Biochemist: Let's start with the two molecules. The target is a DUF6129 family protein from Aliagarivorans, and the sequence may be just one domain of it: MSMRNTPIESQLLEKLVLEISAKPEEAAIQQLRQHYPGLPMIVCSEDDMFEREPFQTHEGFDLHLMARSMGCARLTHQLESAAGVIIALHEEE
The binder is a nanobody, numbered here sequentially along the chain rather than by an antibody scheme. The starting design: QVQLVESGGGLVRTGGSLRLSCAASGSNTSIRIAKWYRQAPGLQREWIATIFGFNLGHYASSVEGRFTGSRENEETVYLYLNNLEPEDTAVYYCEVSLFGRSGNYWGQGTQVTVSS

Backbone model:
Amino acid sequence: MSMRNTPIESQLLEKLVLEISAKPEEAAIQQLRQHYPGLPMIVCSEDDMFEREPFQTHEGFDLHLMARSMGCARLTHQLESAAGVIIALHEEE
Amino acid sequence: QVQLVESGGGLVRTGGSLRLSCAASGSNTSIRIAKWYRQAPGLQREWIATIFGFNLGHYASSVEGRFTGSRENEETVYLYLNNLEPEDTAVYYCEVSLFGRSGNYWGQGTQVTVSS
């Protein structure tokens, strides 16, 4: 699956964050993928990111950004470079 | 029955390169996330890389810039080890999670030895 060549618009990201925040659970986010077919999206656990500082922290999840790099992806903190997102779910207590 | 097989280790000179492989086989063996660890003699096991989809890699600072992970296909992940140094000598382990299965699976490890 190819990464986008264009940055994620901030309005799109804001909408996505609101939708994830409504139900920050893997099954719900997997359904959201269908509404964003051109957006590479990874769902994982916050533990899978080890010590990486997130782009944003929200209730129930962290948001990380990824950018295109030589036929692969790399993590970024720059929204203007972002071509996809990583949603790292928090562990429930 | 899921089997996770690591391969690609060996003896290499300082400055050399190796490609490690982590392959899952069996029923429902699509890799969701692959993590690489290594353990040198007398030391604790150390996380070195996590490989997500889209060939996104997240690396420990000790290996960033030298090691690169990639997905060959849904069942196989590679770790490219470049500019190897004697300090990289260790047994390398792959731990994966799979879509549709709970828990994590480990390989038995593959030895990497870097000579001067």
């Amino acid at each position: 699956m190819s990464m986008r060549n264009t940055p994620i618009e901030s309005q799109l990201l804001e909408k996505l964050v609101l939708e994830i925040s409504a139900k920050p659970e893997e099954a719900a986010i997997q359904q959201l993928r269908q509404h964003y077919p051109g957006l590479p999206m990874i769902v994982c656990s916050e533990d899978d990111m080890f010590e990486r500082e997130p782009f944003q922290t929200h209730e129930g999840f962290d948001l990380h950004l990824m950018a295109r790099s030589m036929g692969c992806a790399r993590l970024t903190h720059q929204l203007e470079s972002a071509a996809g997102v990583i949603i790292a779910l928090h562990e429930e207590e | 029955q899921v089997q996770l097989v690591e391969s690609g280790g060996g003896l290499v000179r300082t400055g050399g390169s190796l490609r490690l492989s982590c392959a899952a086989s069996g029923s429902n063996t699509s890799i969701r996330i692959a993590k690489w660890y290594r353990q040198a003699p007398g030391l604790q096991r150390e996380w070195i890389a996590t490989i997500f989809g889209f060939n996104l890699g997240h690396y420990a600072s000790s290996v960033e810039g030298r090691f690169t992970g990639s997905r060959e296909n849904e069942e196989t992940v590679y770790l490219y080890l470049n500019n190897l140094e004697p300090e990289d000598t260790a047994v390398y382990y792959c731990e994966v999670s799979l879509f549709g299965r709970s828990g994590n699976y480990w390989g038995q490890g593959t030895q990497v030895t870097v000579s001067s």
How does it sit?

Structural biologist: Mostly on its CDR2, with help from CDR1. The binder's F52, F54 and L56 lie against a largely nonpolar patch of the target that includes I42, C44, M66 and L75. Beside them, the binder's H58 hydrogen-bonds to the backbone of the target's M49. In CDR1, R32 hydrogen-bonds to the backbone of the target's V43, and K35 forms a salt bridge with the target's D48. CDR3 makes no steady contact. All of this, poses and outcomes alike, is computed; none of it has been measured in a laboratory.

Biochemist: The first round changes CDR2 in several places at once: T50→Y, N55→L and H58→V. How does that fare?

Structural biologist: It is expected to be a much weaker binder, so the starting design stays. Before the swaps, T50 only grazes the target's D48 and F50, N55 packs against C72, and H58 holds M49 while touching R52 and L75. Afterwards the model no longer places the binder with confidence, so there are no new contacts to read. Added bulk at 50 may be part of the trouble, but this round can't separate the swaps.

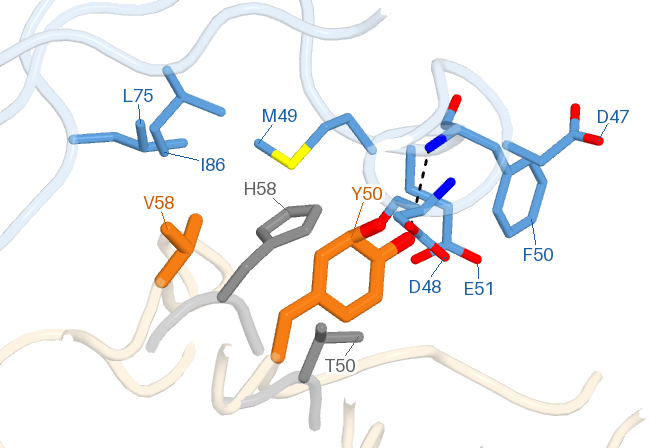
Close-up of T50→Y and H58→V, with the old side chains in gray, the new ones in orange, and target residues including D48, M49, F50 and L75 in blue. Dashes in these pictures mark polar contacts in a single prediction; the text goes by what most predictions agree on, which may be fewer bonds.

Biochemist: Next, H58→Y alone, near the end of CDR2. What happens?

Structural biologist: It underperforms in silico by a wide margin and is dropped. Histidine's hydrogen bond to the backbone of the target's M49, and its packing on M49, R52 and L75, give way to a pose the model can't settle. Tyrosine is larger, so crowding is a plausible cause.

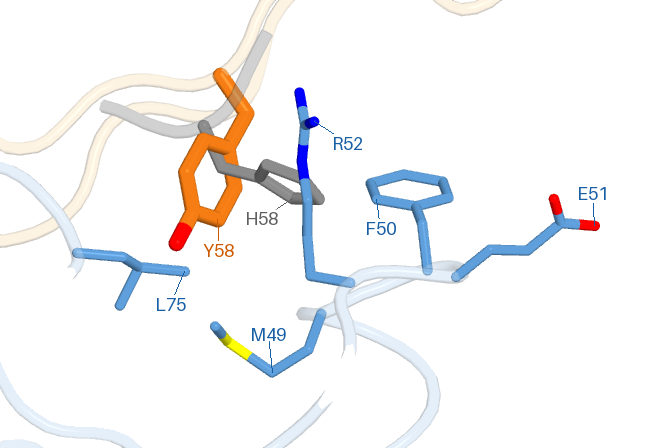
Close-up of H58→Y beside the target's M49, R52 and L75.

Biochemist: Now CDR3, with R101→K. Does that matter?

Structural biologist: Predicted binding is about the same, and the swap isn't kept. Neither the arginine nor the lysine makes steady contact with the target. Both are positively charged as well, so little change is unsurprising.

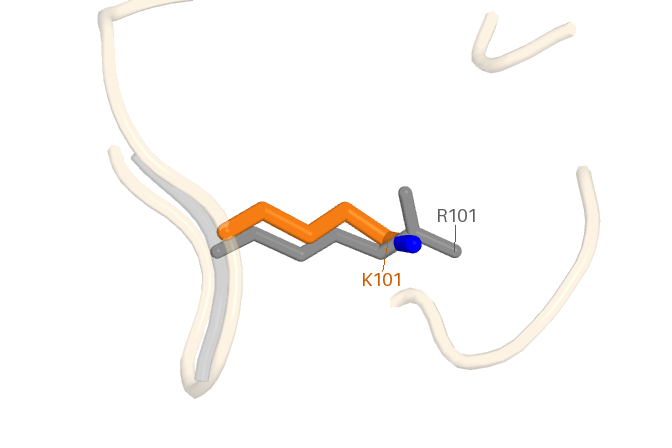
Close-up of R101→K, with no target residue close enough to be drawn.

Biochemist: The next round combines R32→K in CDR1 with N55→G and G57→V in CDR2. What does the model say?

Structural biologist: Predicted binding is stronger, and all three swaps carry forward in the new best design so far. R32's hydrogen bond to the backbone of V43 is replaced by a salt bridge between K32 and the target's E26. G55 only brushes C72 and A73, where N55 packed on C72, and V57 finds no steady contact. Elsewhere, the binder's W47 now packs on E51, and T50 hydrogen-bonds to the backbone of D48, while L56 loses M66. The new pairing of opposite charges may help, but the gain belongs to the set.

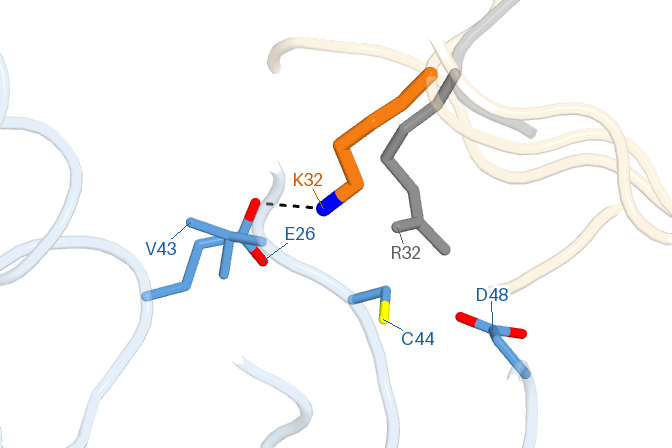
Close-up of R32→K, with the target's E26, V43, C44 and D48.

Biochemist: On that background, T50→Y comes back by itself. Is it tolerated?

Structural biologist: No, it is expected to be a much weaker binder, and T50 stays. The threonine's hydrogen bond to the backbone of the target's D48 has no counterpart, because the model finds no dependable pose for the tyrosine version. A large ring probably doesn't fit here, and this time no other swap shares the blame.

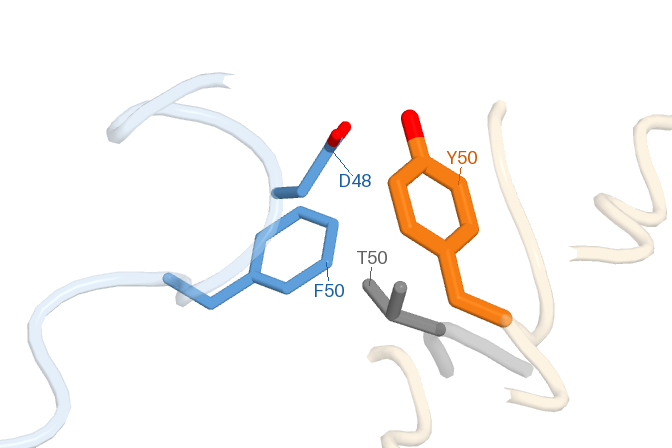
Close-up of T50→Y, with the target's D48 and F50.

Biochemist: K32→D reverses the charge at that CDR1 position. What follows?

Structural biologist: The aspartate version underperforms in silico by a wide margin, so K32 remains. The salt bridge to the target's E26 is gone, and D32 pairs with the target's R33 instead. The binder's F99 also gains packing on R33, but W47 loses E51, T50 loses its bond to D48, and L56 loses I86. A negative charge is a poor match for E26, and the new salt bridge evidently doesn't compensate.

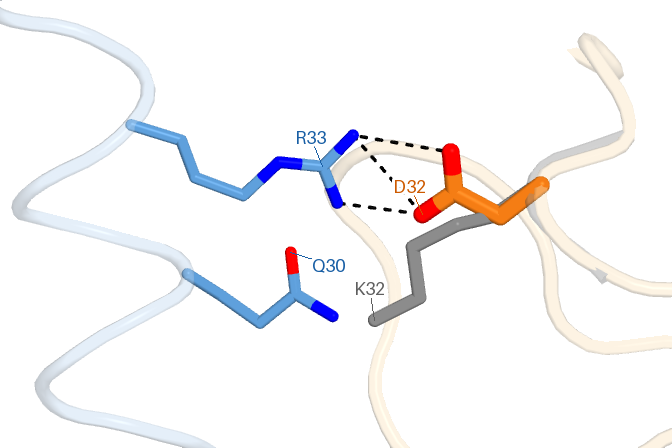
Close-up of K32→D, with the old binder laid onto the new pose and the target's Q30 and R33 drawn.

Biochemist: L56→I is a subtler change in CDR2, with the same atoms arranged differently. Does the model notice?

Structural biologist: Yes, predicted binding is weaker, and L56 is kept. Isoleucine still packs on the target's A73, R74 and L75 and picks up M66, but it loses I86. The backbone hydrogen bond between the binder's F54 and the target's A73 also disappears. Both side chains are equally greasy, so shape is the likelier issue.

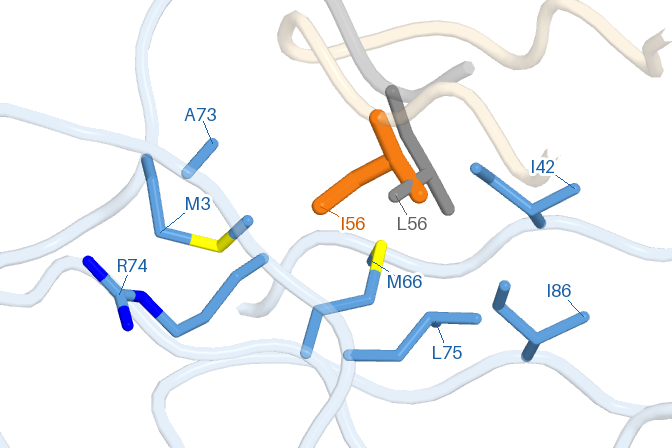
Close-up of L56→I, with target residues including M66, A73, L75 and I86.

Biochemist: At 55, G55→W swaps the smallest residue for the largest. How does it do?

Structural biologist: It is expected to be a much weaker binder and goes no further, although W55 makes plenty of contact. Where glycine merely brushes C72 and A73, tryptophan packs on the target's M3, P40, I42, M66 and A73. Meanwhile F54 loses M3 and P40, and T50 loses its bond to D48. The bulky ring seems to take space that F54 was using.

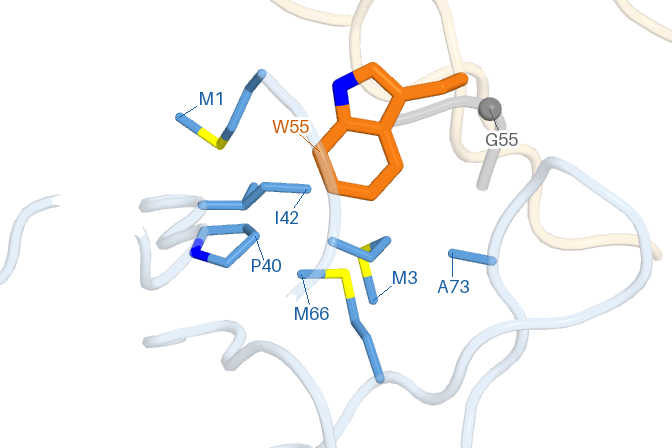
Close-up of G55→W, with target residues including M3, P40, I42 and M66.

Biochemist: What about F52→P, also in CDR2?

Structural biologist: Predicted binding is much weaker, so F52 stays. The phenylalanine packs on the target's I42, C44, D48 and M49, whereas the proline version has no pose the model trusts. Proline is smaller, rigid and lacks the aromatic ring, any of which could hurt.

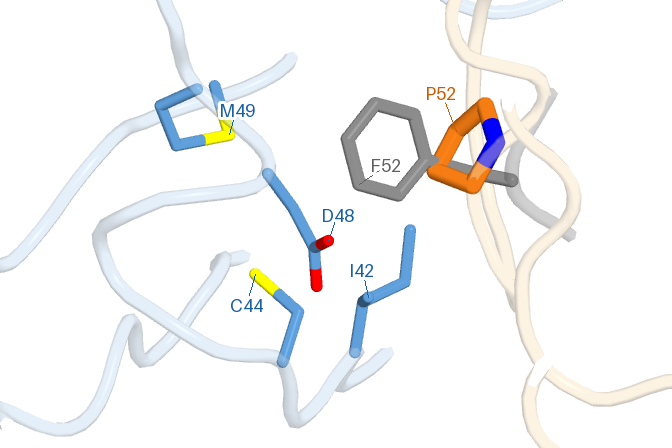
Close-up of F52→P, with the variant laid onto the earlier design's pose beside the target's I42, C44, D48 and M49.

Biochemist: Then a triple: K32→N and I33→F in CDR1, with F52→L in CDR2. Any better?

Structural biologist: This one also underperforms in silico by a wide margin, and none of its swaps is adopted. It gives up K32's salt bridge to E26, I33's packing on C44 and F52's broad packing, and the model offers no reliable pose in return. Losing the lysine's charge may contribute, but the swaps can't be judged separately.

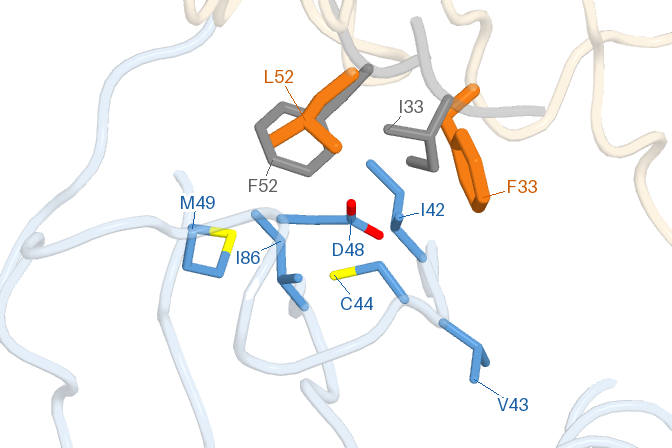
Close-up of I33→F and F52→L, with target residues including I42, C44, D48 and M49.

Biochemist: Y59→S trims a large side chain at the edge of CDR2. What changes?

Structural biologist: Very little: predicted binding is about the same, and Y59 is retained. The tyrosine only grazes the target's E51, and the serine makes no steady contact, though L56 regains M66. A side chain with so little contact probably has little to lose.

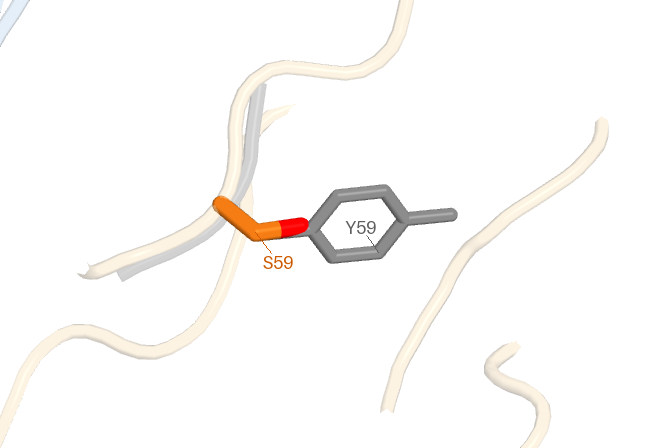
Close-up of Y59→S, with no target residue close enough to be drawn.

Biochemist: F54→R puts a positive charge in the middle of CDR2. Can the site take it?

Structural biologist: Apparently not; it is expected to be a much weaker binder, and F54 stays. The phenylalanine packs on the target's M1, M3, P40, I42 and M66, and its backbone bonds to that of A73. With arginine, the model has no confidence in the placement. A charged side chain is a poor match for such nonpolar surroundings.

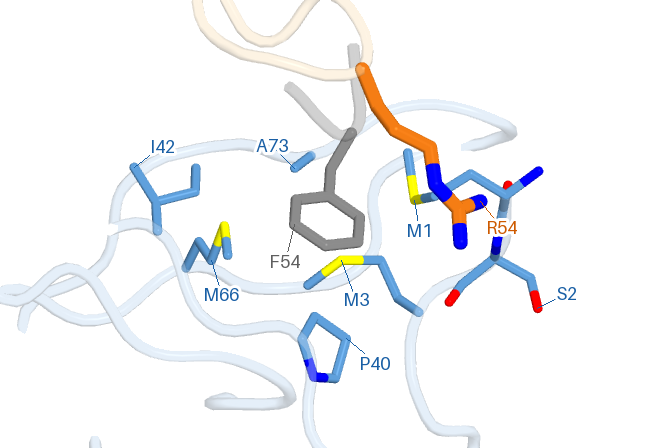
Close-up of F54→R, with the variant laid onto the earlier design's pose beside target residues including M3, P40, I42 and M66.

Biochemist: G53→V adds a small greasy side chain next door. What does that do?

Structural biologist: Predicted binding is much weaker, and G53 is kept. V53 does pack on the target's I42, which glycine barely reaches, and H58 gains a hydrogen bond to the backbone of F50. Against that, T50 loses its bond to D48, F54 loses M3, and L56 loses I86. Those losses may outweigh the gains, though the contacts don't fully explain so large a drop.

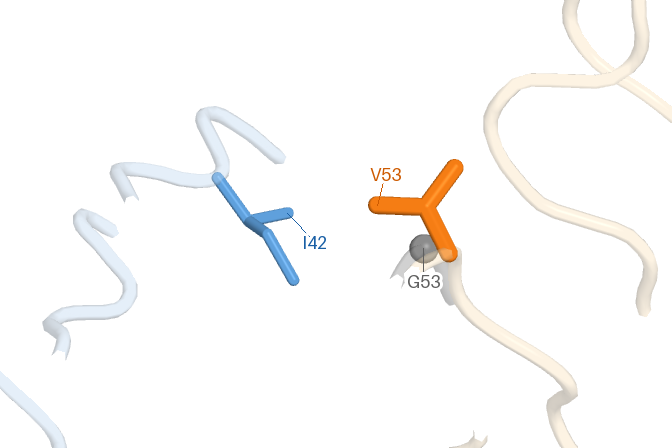
Close-up of G53→V beside the target's I42.

Biochemist: Back to 54 with F54→V, which stays nonpolar but is smaller. Is that enough?

Structural biologist: Not quite: it underperforms in silico, though less severely than the arginine did, and F54 remains. Valine keeps M1 and M66 but loses M3, P40, I42 and the backbone bond to A73, while L56 gains M66. The smaller side chain probably fills the site less well.

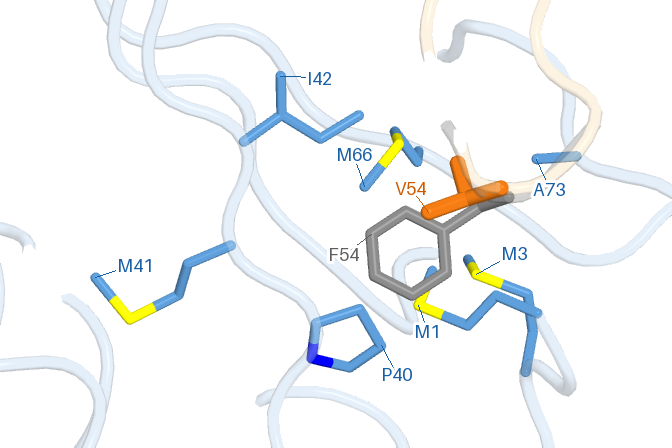
Close-up of F54→V, with target residues including M1, P40, I42 and M66.

Biochemist: And Y59→W, which goes larger at 59?

Structural biologist: No real difference is predicted, and Y59 stays in place. Tyrosine's faint touch on E51 is lost, and tryptophan finds nothing steady. As with serine, the side chain here seems to matter little.

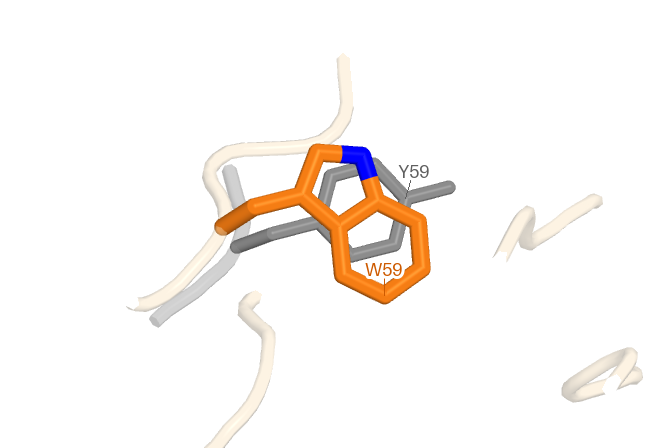
Close-up of Y59→W, with no target residue close enough to be drawn.

Biochemist: H58→L replaces the histidine with a nonpolar side chain. How does that turn out?

Structural biologist: It is expected to be a stronger binder and becomes the best design so far. L58 gives up the hydrogen bond to the backbone of M49 and the contact with R52, but still packs on the target's M49 and L75. Around it, G55 gains a backbone hydrogen bond with A73, and the backbone of Y59 gains one to R52. W47's packing on E51, T50's bond to D48 and F54's backbone bond to A73 are lost. A nonpolar side chain without tyrosine's bulk seems to suit M49 and L75.

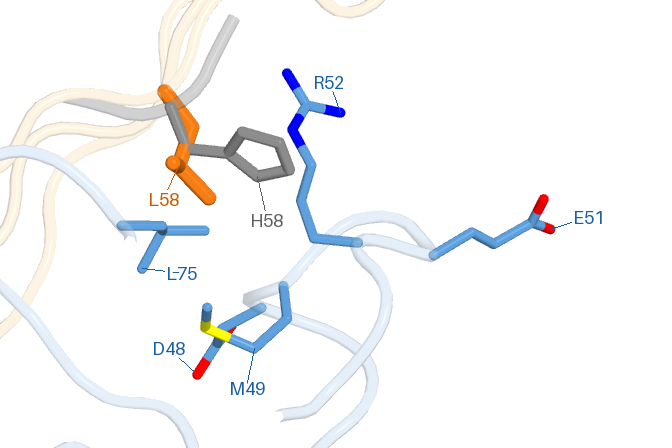
Close-up of H58→L, with target residues including M49, R52 and L75.

Biochemist: With L58 in place, G53→E puts a negative charge at 53. What is the result?

Structural biologist: Predicted binding is stronger again, and E53 is carried forward. Glycine barely touches I42, whereas E53 forms a salt bridge with the target's R33, and the binder's F99 now packs on Q30. The likely reason is opposite charges meeting, which valine at 53 couldn't offer.

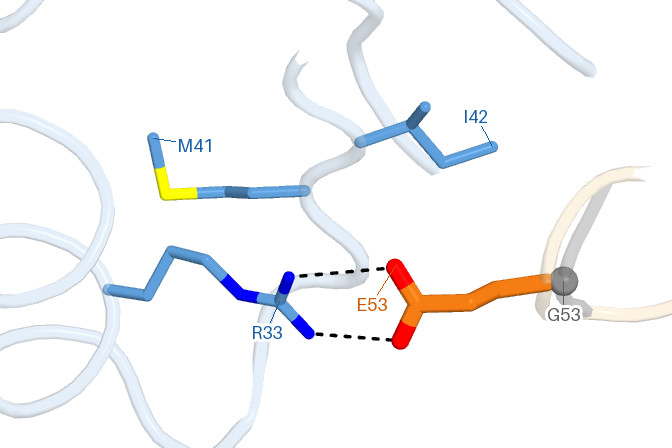
Close-up of G53→E, with the target's R33, M41 and I42.

Biochemist: So where does that leave us?

Structural biologist: With this last design as the overall best, expected to be a far stronger binder than the starting one. It carries R32→K, G53→E, N55→G, G57→V and H58→L: QVQLVESGGGLVRTGGSLRLSCAASGSNTSIKIAKWYRQAPGLQREWIATIFEFGLVLYASSVEGRFTGSRENEETVYLYLNNLEPEDTAVYYCEVSLFGRSGNYWGQGTQVTVSS

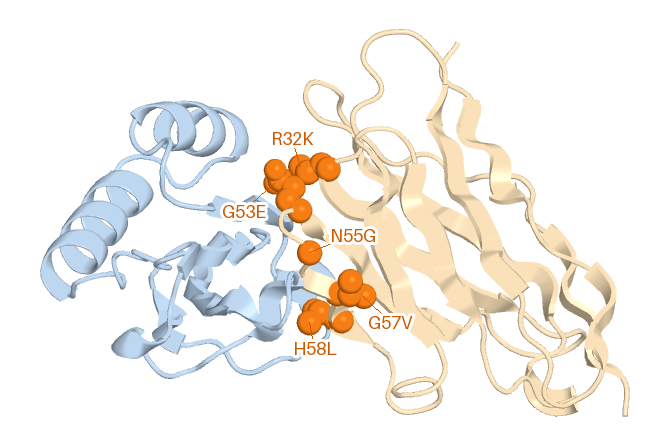
The whole final complex, with the target in pale blue, the binder in pale orange, and the side chains that differ from the start as orange spheres.

Biochemist: What does this target want from a binder, then?

Structural biologist: The predictions favor a nonpolar CDR2 core framed by well-placed charges. At 54, phenylalanine is preferred: valine costs something, and arginine far more. At 56, leucine beats isoleucine. At 52, keep phenylalanine; proline fails, while leucine was only tried alongside other swaps. At 58, leucine suits M49 and L75, and tyrosine is to be avoided.

Biochemist: And the charges?

Structural biologist: A positive side chain at 32 can meet the target's E26, and a negative one there does badly. At 53, glutamate can reach R33, while valine does badly. K35 keeps its salt bridge with D48 throughout the starting and final designs, but no round tests it.

Biochemist: Where should a designer hold back?

Structural biologist: At 50, avoid tyrosine. Threonine's hydrogen bond to D48 is absent from the final design, so its modest size may matter more than that bond. At 55, avoid tryptophan; glycine works, though it arrived together with K32 and V57, so its own share is unknown. Positions 59 and 101 tolerate the side chains tried, which makes them poor places to look for large predicted gains. Whether any of these designs truly binds remains a question for experiment.